Nanobody variants against a DUF2808 domain-containing protein

The target is a DUF2808 domain-containing protein from Cyanobacteriota: MGVSWLRSSLFFLSTLSIIMPSASAGERLDGTVFFEAAPRLEKVKTTFNEIHRRGATYYFTLTLPSDAGESLGELVITQRGGIDDIPLLLEETTAFVGTPNKKQESLSLANVSQSEDHRKITATFRQPIPPGTTMTLGLKPRKNPQYDGVYLFGITARPAGNITQDLYLGVRRLQFYDRSNDNDFRVAP

The starting nanobody, numbered sequentially along the chain: EVQLVESGGGLVQAGGSLRLSCAASGFDFSKYDFDWYRQAPGKQRVVVASIIDTVFQEYSNSVKGRFTISRDNAKNTVYLQMNSLKPEDTAVYYCAALYTLRTEDPETYWGQGTQVTVSS

Co-folded model of the target and the binder:
Amino acid sequence: MGVSWLRSSLFFLSTLSIIMPSASAGERLDGTVFFEAAPRLEKVKTTFNEIHRRGATYYFTLTLPSDAGESLGELVITQRGGIDDIPLLLEETTAFVGTPNKKQESLSLANVSQSEDHRKITATFRQPIPPGTTMTLGLKPRKNPQYDGVYLFGITARPAGNITQDLYLGVRRLQFYDRSNDNDFRVAP
Amino acid sequence: EVQLVESGGGLVQAGGSLRLSCAASGFDFSKYDFDWYRQAPGKQRVVVASIIDTVFQEYSNSVKGRFTISRDNAKNTVYLQMNSLKPEDTAVYYCAALYTLRTEDPETYWGQGTQVTVSS
Repeated sequence: MGVSWLRSSLFFLSTLSIIMPSASAGERLDGTVFFEAAPRLEKVKTTFNEIHRRGATYYFTLTLPSDAGESLGELVITQRGGIDDIPLLLEETTAFVGTPNKKQESLSLANVSQSEDHRKITATFRQPIPPGTTMTLGLKPRKNPQYDGVYLFGITARPAGNITQDLYLGVRRLQFYDRSNDNDFRVAP
Repeated sequence: EVQLVESGGGLVQAGGSLRLSCAASGFDFSKYDFDWYRQAPGKQRVVVASIIDTVFQEYSNSVKGRFTISRDNAKNTVYLQMNSLKPEDTAVYYCAALYTLRTEDPETYWGQGTQVTVSS
């Protein structure tokens, strides 16, 4: 009586599932990152629209759609028109989720720069802003322009990434007034 | 009642030209700035041209040098001249009016859109 039980060595072929991070949606074959759905520029508004006024904030509100395919890395704001350039208090720049009327959590900025002619502002977010977010960038001028009239700002969004394709979002106006005969002039929400 | 009515779309061969019109009524045309948007199949709407007041025009990089936005305040009409058309320009084109009143919440009005199809 000899029962030789062959021990079936169960060779578990452990398939090493290498979970490769997939390329981000909105990535070209050359590695260039782009938005699959465009951020929407909502409103641009100022808290004070009198010429020479100190203490104003210029709010730039945009919505990054849920199907954007990429997070927002930078905003570039270019003054396209208006008589004056507008020096900013760069260290007082703010960013937050939501709108000026419904501010939510603050967004951290890694860097804010203004060109020597004051006409180009670049705001870099410390953490990329995810799709499905409405956010507002608040720029603080040293003071409002000295001349009344229309001031034009082009807005460009840059997705987060090393090699990126910018997306032009449009141009918006801020208008400033000489209030020599009006002591209660405010911008409506 | 506010109306924006786009017209001038159609089928055109690559390299051809089209002129889109946006006829506006029911509001003070002079109080508005205007954009042209386009929406390609399966894509979200994107701005291609803007006219602010009568003197400032801005274009997306994809159309700069080929498209020209203009307005005629006497006719309450905005135009988009599209030259050197490419298959990539195939989209529904929308006119948008942006209200500039300083004391009220601005409203954006949209047209119904006009189809542009560029064949290769």

Every structure here is computed, and every binding outcome is inferred from those structures rather than measured.

The binder with serine 50 changed to arginine, in CDR2, is predicted to bind the target less avidly than the starting design. A small polar side chain gives way to a long, positively charged one, but neither binder has a reliable placement on the target, so contacts cannot explain the result. The starting sequence remains the working design.

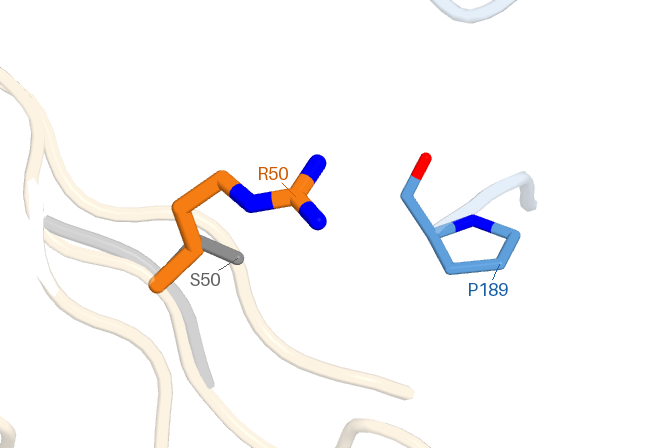
Serine 50 to arginine near target Pro189, with the old side chain in gray, the new one in orange and the target in blue. In every panel, a dashed line is a polar contact in that particular model; the text goes by what most predictions agree on, which may be fewer bonds.

After aspartate 33 in CDR1 is mutated to glutamate, the predicted affinity is lower. The mutation keeps the negative charge and moves it one methylene farther from the backbone. The binding mode is still uncertain, and Asp33 stays.

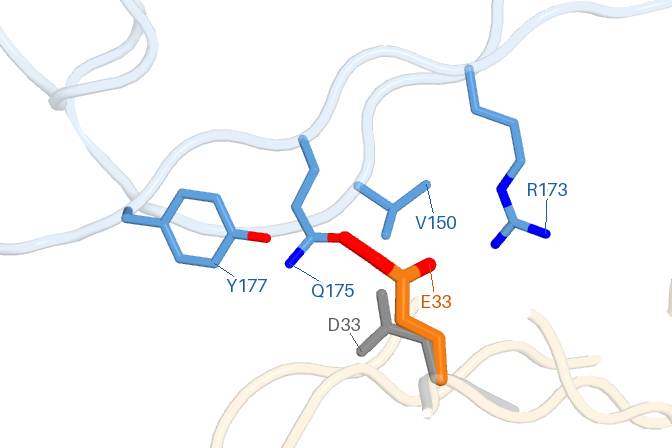
Aspartate 33 to glutamate, with target Val150, Arg173, Gln175 and Tyr177.

In comparison to the working design, the binder carrying aspartate 33 to asparagine shows a loss of computed affinity. Asparagine has much the same shape without the charge, so the charge may matter, though these models are too uncertain to name a partner for it.

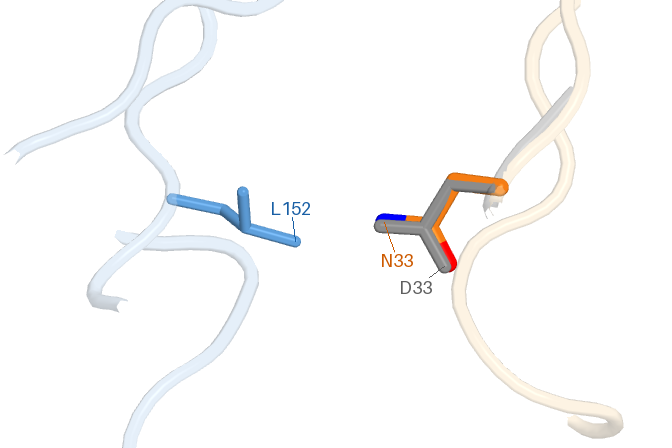
Aspartate 33 to asparagine, with target Leu152.

The variant with aspartate 35 changed to leucine, also in CDR1, is expected to bind less avidly than the working design. It trades a carboxylate for a branched hydrocarbon. With no dependable pose before or after, the loss cannot be traced to a contact.

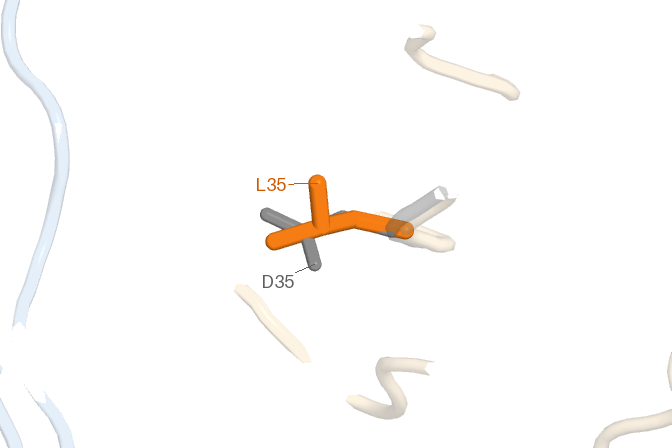
Aspartate 35 to leucine, with no target residue close enough to draw.

After glutamate 58 in CDR2 is mutated to lysine, the modelled affinity is lower. Reversing the charge could be unfavorable near basic target residues, but that is conjecture while the binder's position remains unsettled.

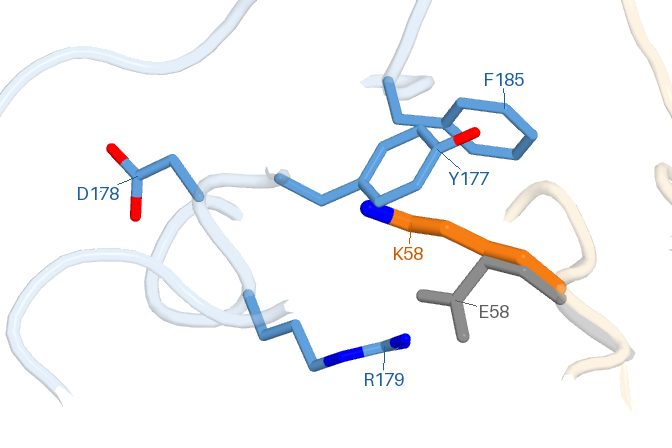
Glutamate 58 to lysine, with target Tyr177, Asp178, Arg179 and Phe185.

Relative to the working design, the binder carrying phenylalanine 56 to lysine in CDR2 shows a predicted loss of affinity. A flexible, charged chain replaces an aromatic ring suited to nonpolar packing. Again there are no trustworthy contacts to compare, and the working design is unchanged.

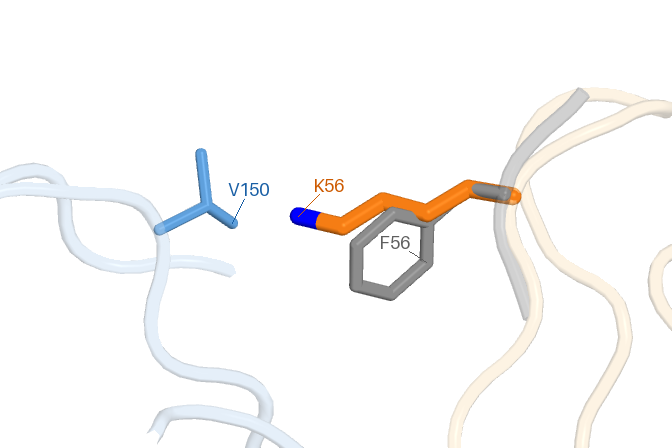
Phenylalanine 56 to lysine, with target Val150.

The binder with arginine 102 changed to threonine, in CDR3, is predicted to bind far more avidly than the working design. The nanobody now takes a well-defined position, with the backbone of its Thr102 hydrogen bonded to the backbone of Thr46 in a target strand. Threonine is compact and favors an extended backbone, which plausibly suits this pairing, whereas arginine may be crowded or repelled by nearby target Lys45 and Arg173. This variant becomes the working design.

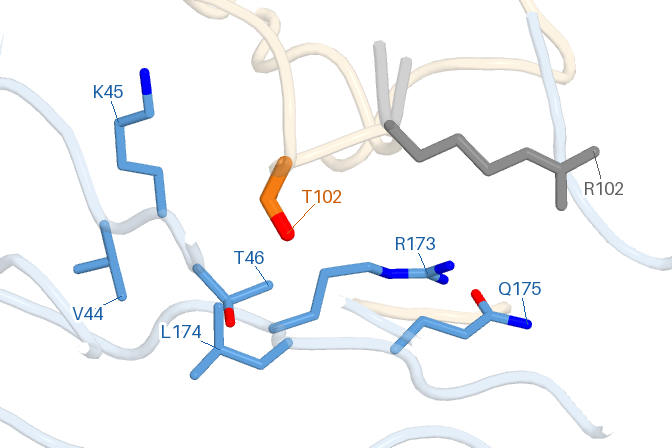
Arginine 102 to threonine, with target Val44, Lys45, Thr46, Arg173, Leu174 and Gln175.

After aspartate 33 is mutated to asparagine in this new background, the predicted affinity is much lower. In the working design, Asp33 forms a salt bridge with target Arg173. A neutral amide cannot supply that charge pairing, and the variant no longer docks in a reliable way, which suggests that the bridge anchors the binder.

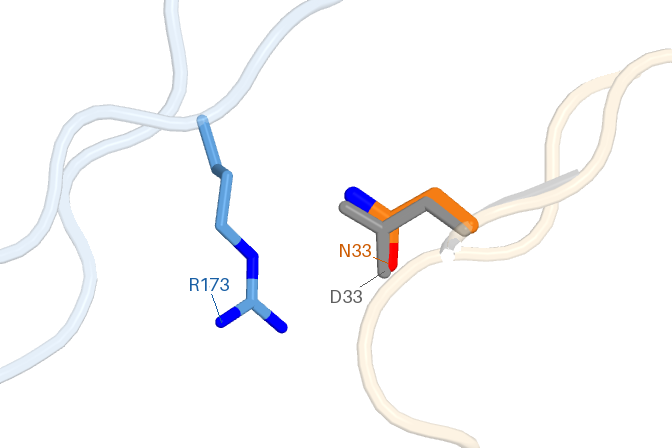
Aspartate 33 to asparagine, with target Arg173.

Compared with the working design, the binder carrying aspartate 105 to glutamate in CDR3 shows a loss of modelled affinity. Asp105 makes salt bridges with target Lys43 and Lys45 and a hydrogen bond to target Asn101. Glu105 lies against the same residues and keeps the Lys45 bridge and the hydrogen bond, but loses the bridge to Lys43. The shorter side chain seems to place its charge better between the lysines, and it is retained.

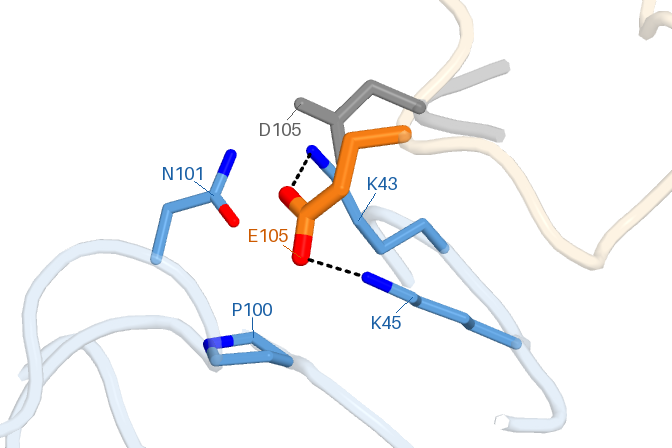
Aspartate 105 to glutamate, with target Lys43, Lys45, Pro100 and Asn101.

The variant with isoleucine 52 changed to tryptophan, in CDR2, is expected to bind far less avidly than the working design. Ile52 nestles against target Leu152, Val171, Arg172 and Arg173, and with tryptophan there the binder has no clear placement. Both side chains are hydrophobic, so the likely problem is that the broad indole ring does not fit the space isoleucine fills.

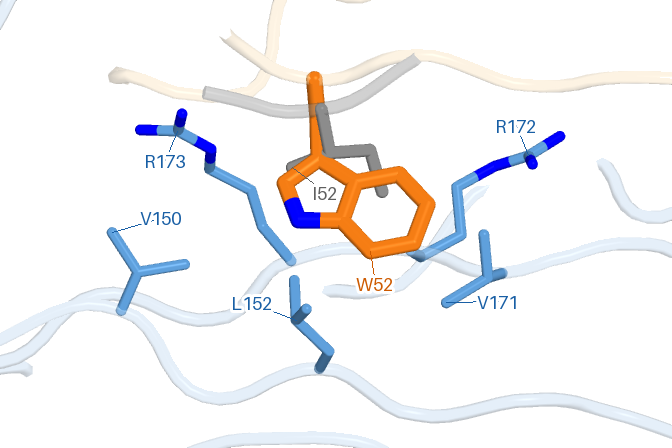
Isoleucine 52 to tryptophan, with target Val150, Leu152, Val171, Arg172 and Arg173.

After aspartate 33 is mutated to tyrosine, the computed affinity is much lower. The carboxylate that pairs with target Arg173 is gone, and the binding mode becomes uncertain. An aromatic ring can stack against arginine, but here it appears to be no substitute for a small acid.

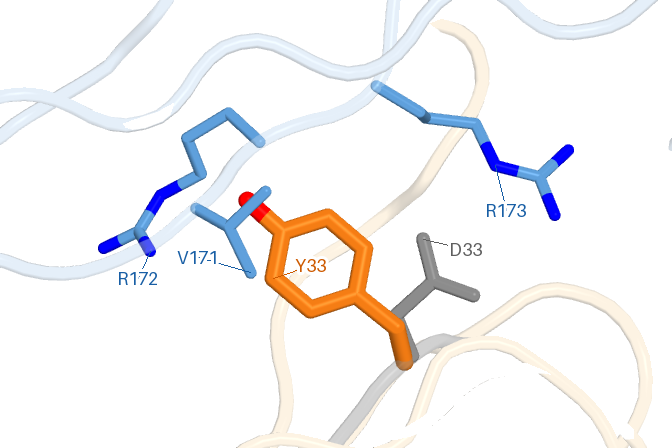
Aspartate 33 to tyrosine, with target Val171, Arg172 and Arg173.

In comparison to the working design, the binder carrying lysine 31 to asparagine in CDR1 shows a predicted loss of affinity. Lys31 rests against target Pro189, while the shorter asparagine makes no lasting contact. Elsewhere, binder Thr102 gains contact with target Leu174, but binder Val47 comes away from target Tyr168 and Leu169, and binder Asp105 loses its salt bridge to target Lys45. The cost may therefore be spread across the interface, and Lys31 stays.

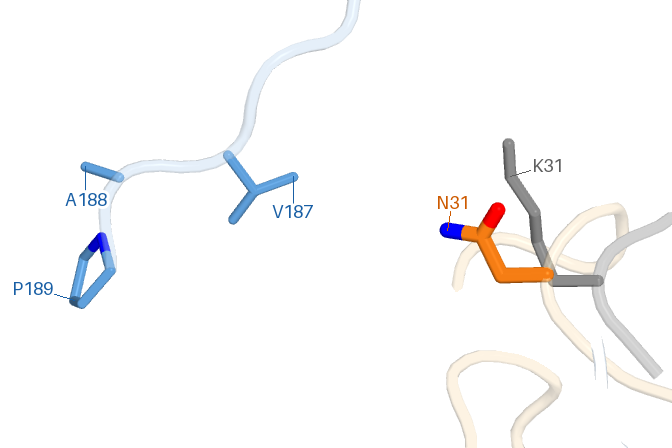
Lysine 31 to asparagine, with target Val187, Ala188 and Pro189.

The binder with aspartate 33 changed to glutamate, now alongside Thr102, is predicted to bind far less avidly than the working design. Glutamate could in principle keep the salt bridge to target Arg173, yet the variant has no dependable pose. Taken with the asparagine and tyrosine results, this implies that position 33 needs both the negative charge and the short reach of aspartate.

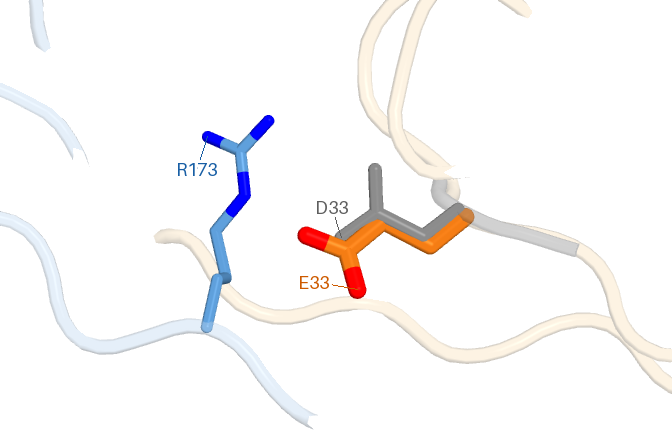
Aspartate 33 to glutamate, with target Arg173.

After threonine 100 in CDR3 is mutated to aspartate, the modelled affinity is much lower. Thr100 sits against target Arg173, and Asp100 turns that contact into a salt bridge. However, the binder shifts: its Phe56 leaves target Val171, and its Glu58 loses both packing and a hydrogen bond with target Tyr168. The new bridge, to an arginine that the working design already engages through Asp33, apparently does not repay the disturbance to CDR2.

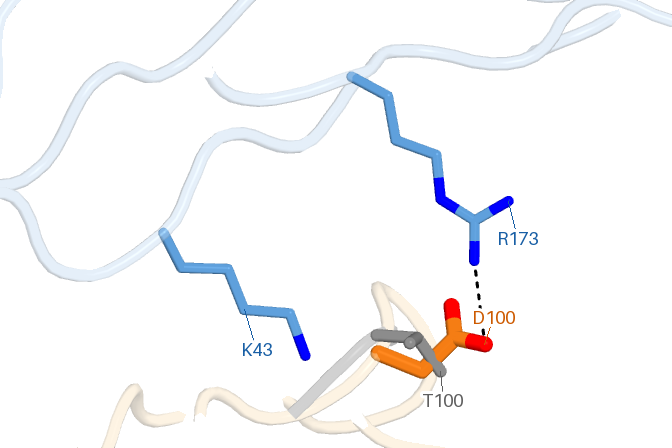
Threonine 100 to aspartate, with target Lys43 and Arg173.

Relative to the working design, the binder carrying proline 106 to glycine in CDR3 shows a gain in predicted affinity. Either residue only grazes target Lys43, and the contacts change elsewhere. Binder Thr102 now meets target Leu174 and binder Glu104 gains a backbone hydrogen bond to target Lys43, although binder Glu58 loses its hydrogen bond to target Tyr168. Removing the rigid proline ring may let the loop settle more closely along the target strand. Gly106 joins the working design.

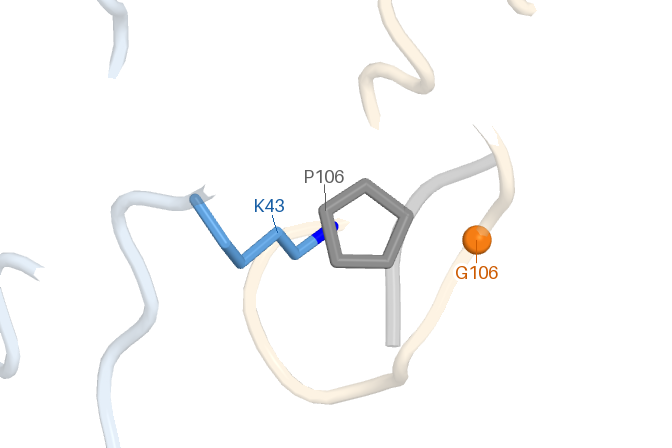
Proline 106 to glycine, with target Lys43.

The variant with leucine 98 changed to asparagine, in CDR3, is expected to bind more avidly than the working design. Leu98 presses against target Arg172, whereas Asn98 hardly reaches it, so the contacts alone do not explain the gain. One possibility is that a smaller, polar neighbor better accommodates the charged arginine. Asn98 is carried forward.

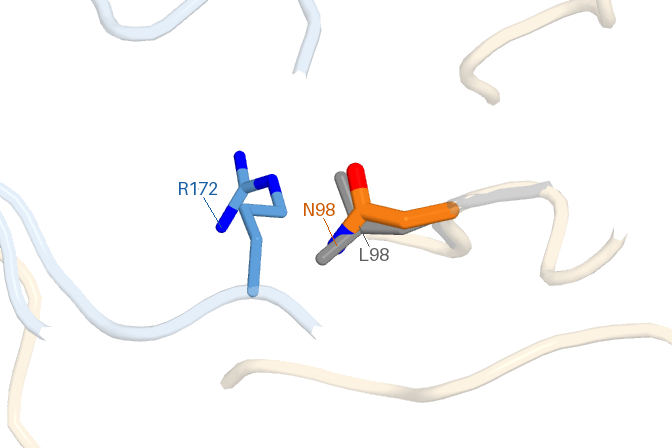
Leucine 98 to asparagine, with target Arg172.

After phenylalanine 56 is mutated to tyrosine, the predicted affinity is about the same. Both rings lie against target Val150 and Leu152, so the added hydroxyl seems to be tolerated. Binder Val47 gains contact with target Leu169 and binder Leu101 gains a backbone hydrogen bond to target Lys43, but without a clear overall benefit. The working design keeps Phe56.

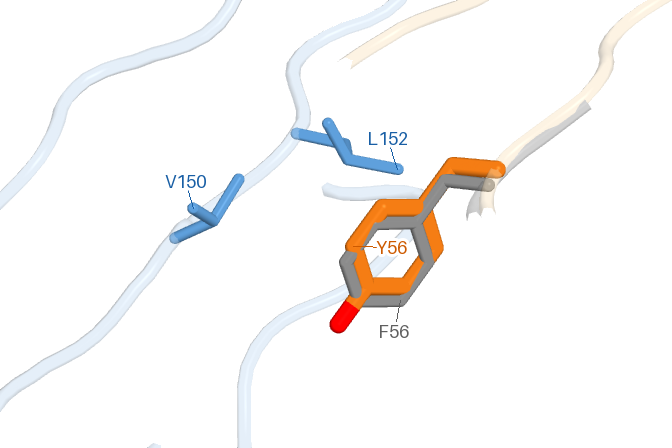
Phenylalanine 56 to tyrosine, with target Val150 and Leu152.

The best design overall combines arginine 102 to threonine, proline 106 to glycine and leucine 98 to asparagine. Its interface is modelled with confidence, and it is predicted to bind far more avidly than the starting nanobody.

Its sequence is: EVQLVESGGGLVQAGGSLRLSCAASGFDFSKYDFDWYRQAPGKQRVVVASIIDTVFQEYSNSVKGRFTISRDNAKNTVYLQMNSLKPEDTAVYYCAANYTLTTEDGETYWGQGTQVTVSS

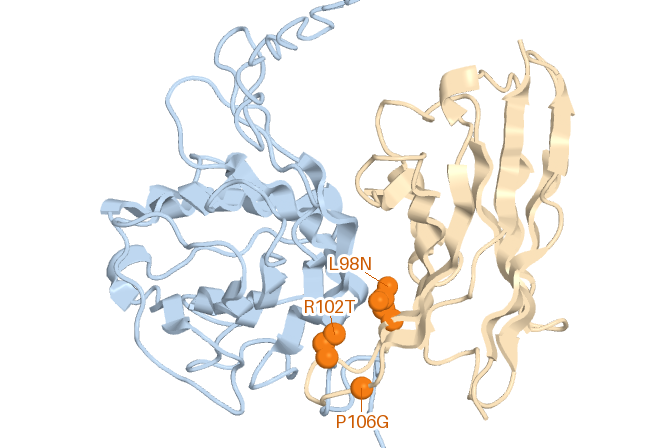
The whole final complex, with the target in pale blue, the binder in pale orange and the side chains that differ from the start as orange spheres.

Against this target, the predictions favor a binder with acidic side chains placed precisely opposite the basic residues of the target's strands. Binder Asp33 pairs with target Arg173, Asp35 with target Arg172, Glu58 with target Arg80, and Asp105 with target Lys45. Length appears to matter as well as charge, since aspartate is preferred over glutamate at both 33 and 105.

The predictions also favor well-fitted nonpolar packing from CDR2: a medium-sized aliphatic residue at 52 against target Leu152 and Val171, and phenylalanine or tyrosine at 56 against target Val150 and Leu152. The framework adds Gln44 against target Ala37 and Ala38, and Val47 against target Tyr168, though no variant tests these positions. In CDR3, the models prefer threonine at 102, where the backbone pairs with target Thr46, along with flexible glycine at 106 and small, polar asparagine at 98.

The changes that the predictions disfavor in the binder are arginine at 50 or 102, lysine at 56 or 58, a bulky ring at 52, asparagine in place of Lys31, and loss of the aspartate at 33 or 35. They also disfavor aspartate at 100, where an added salt bridge comes with a shifted binder and lost contacts elsewhere.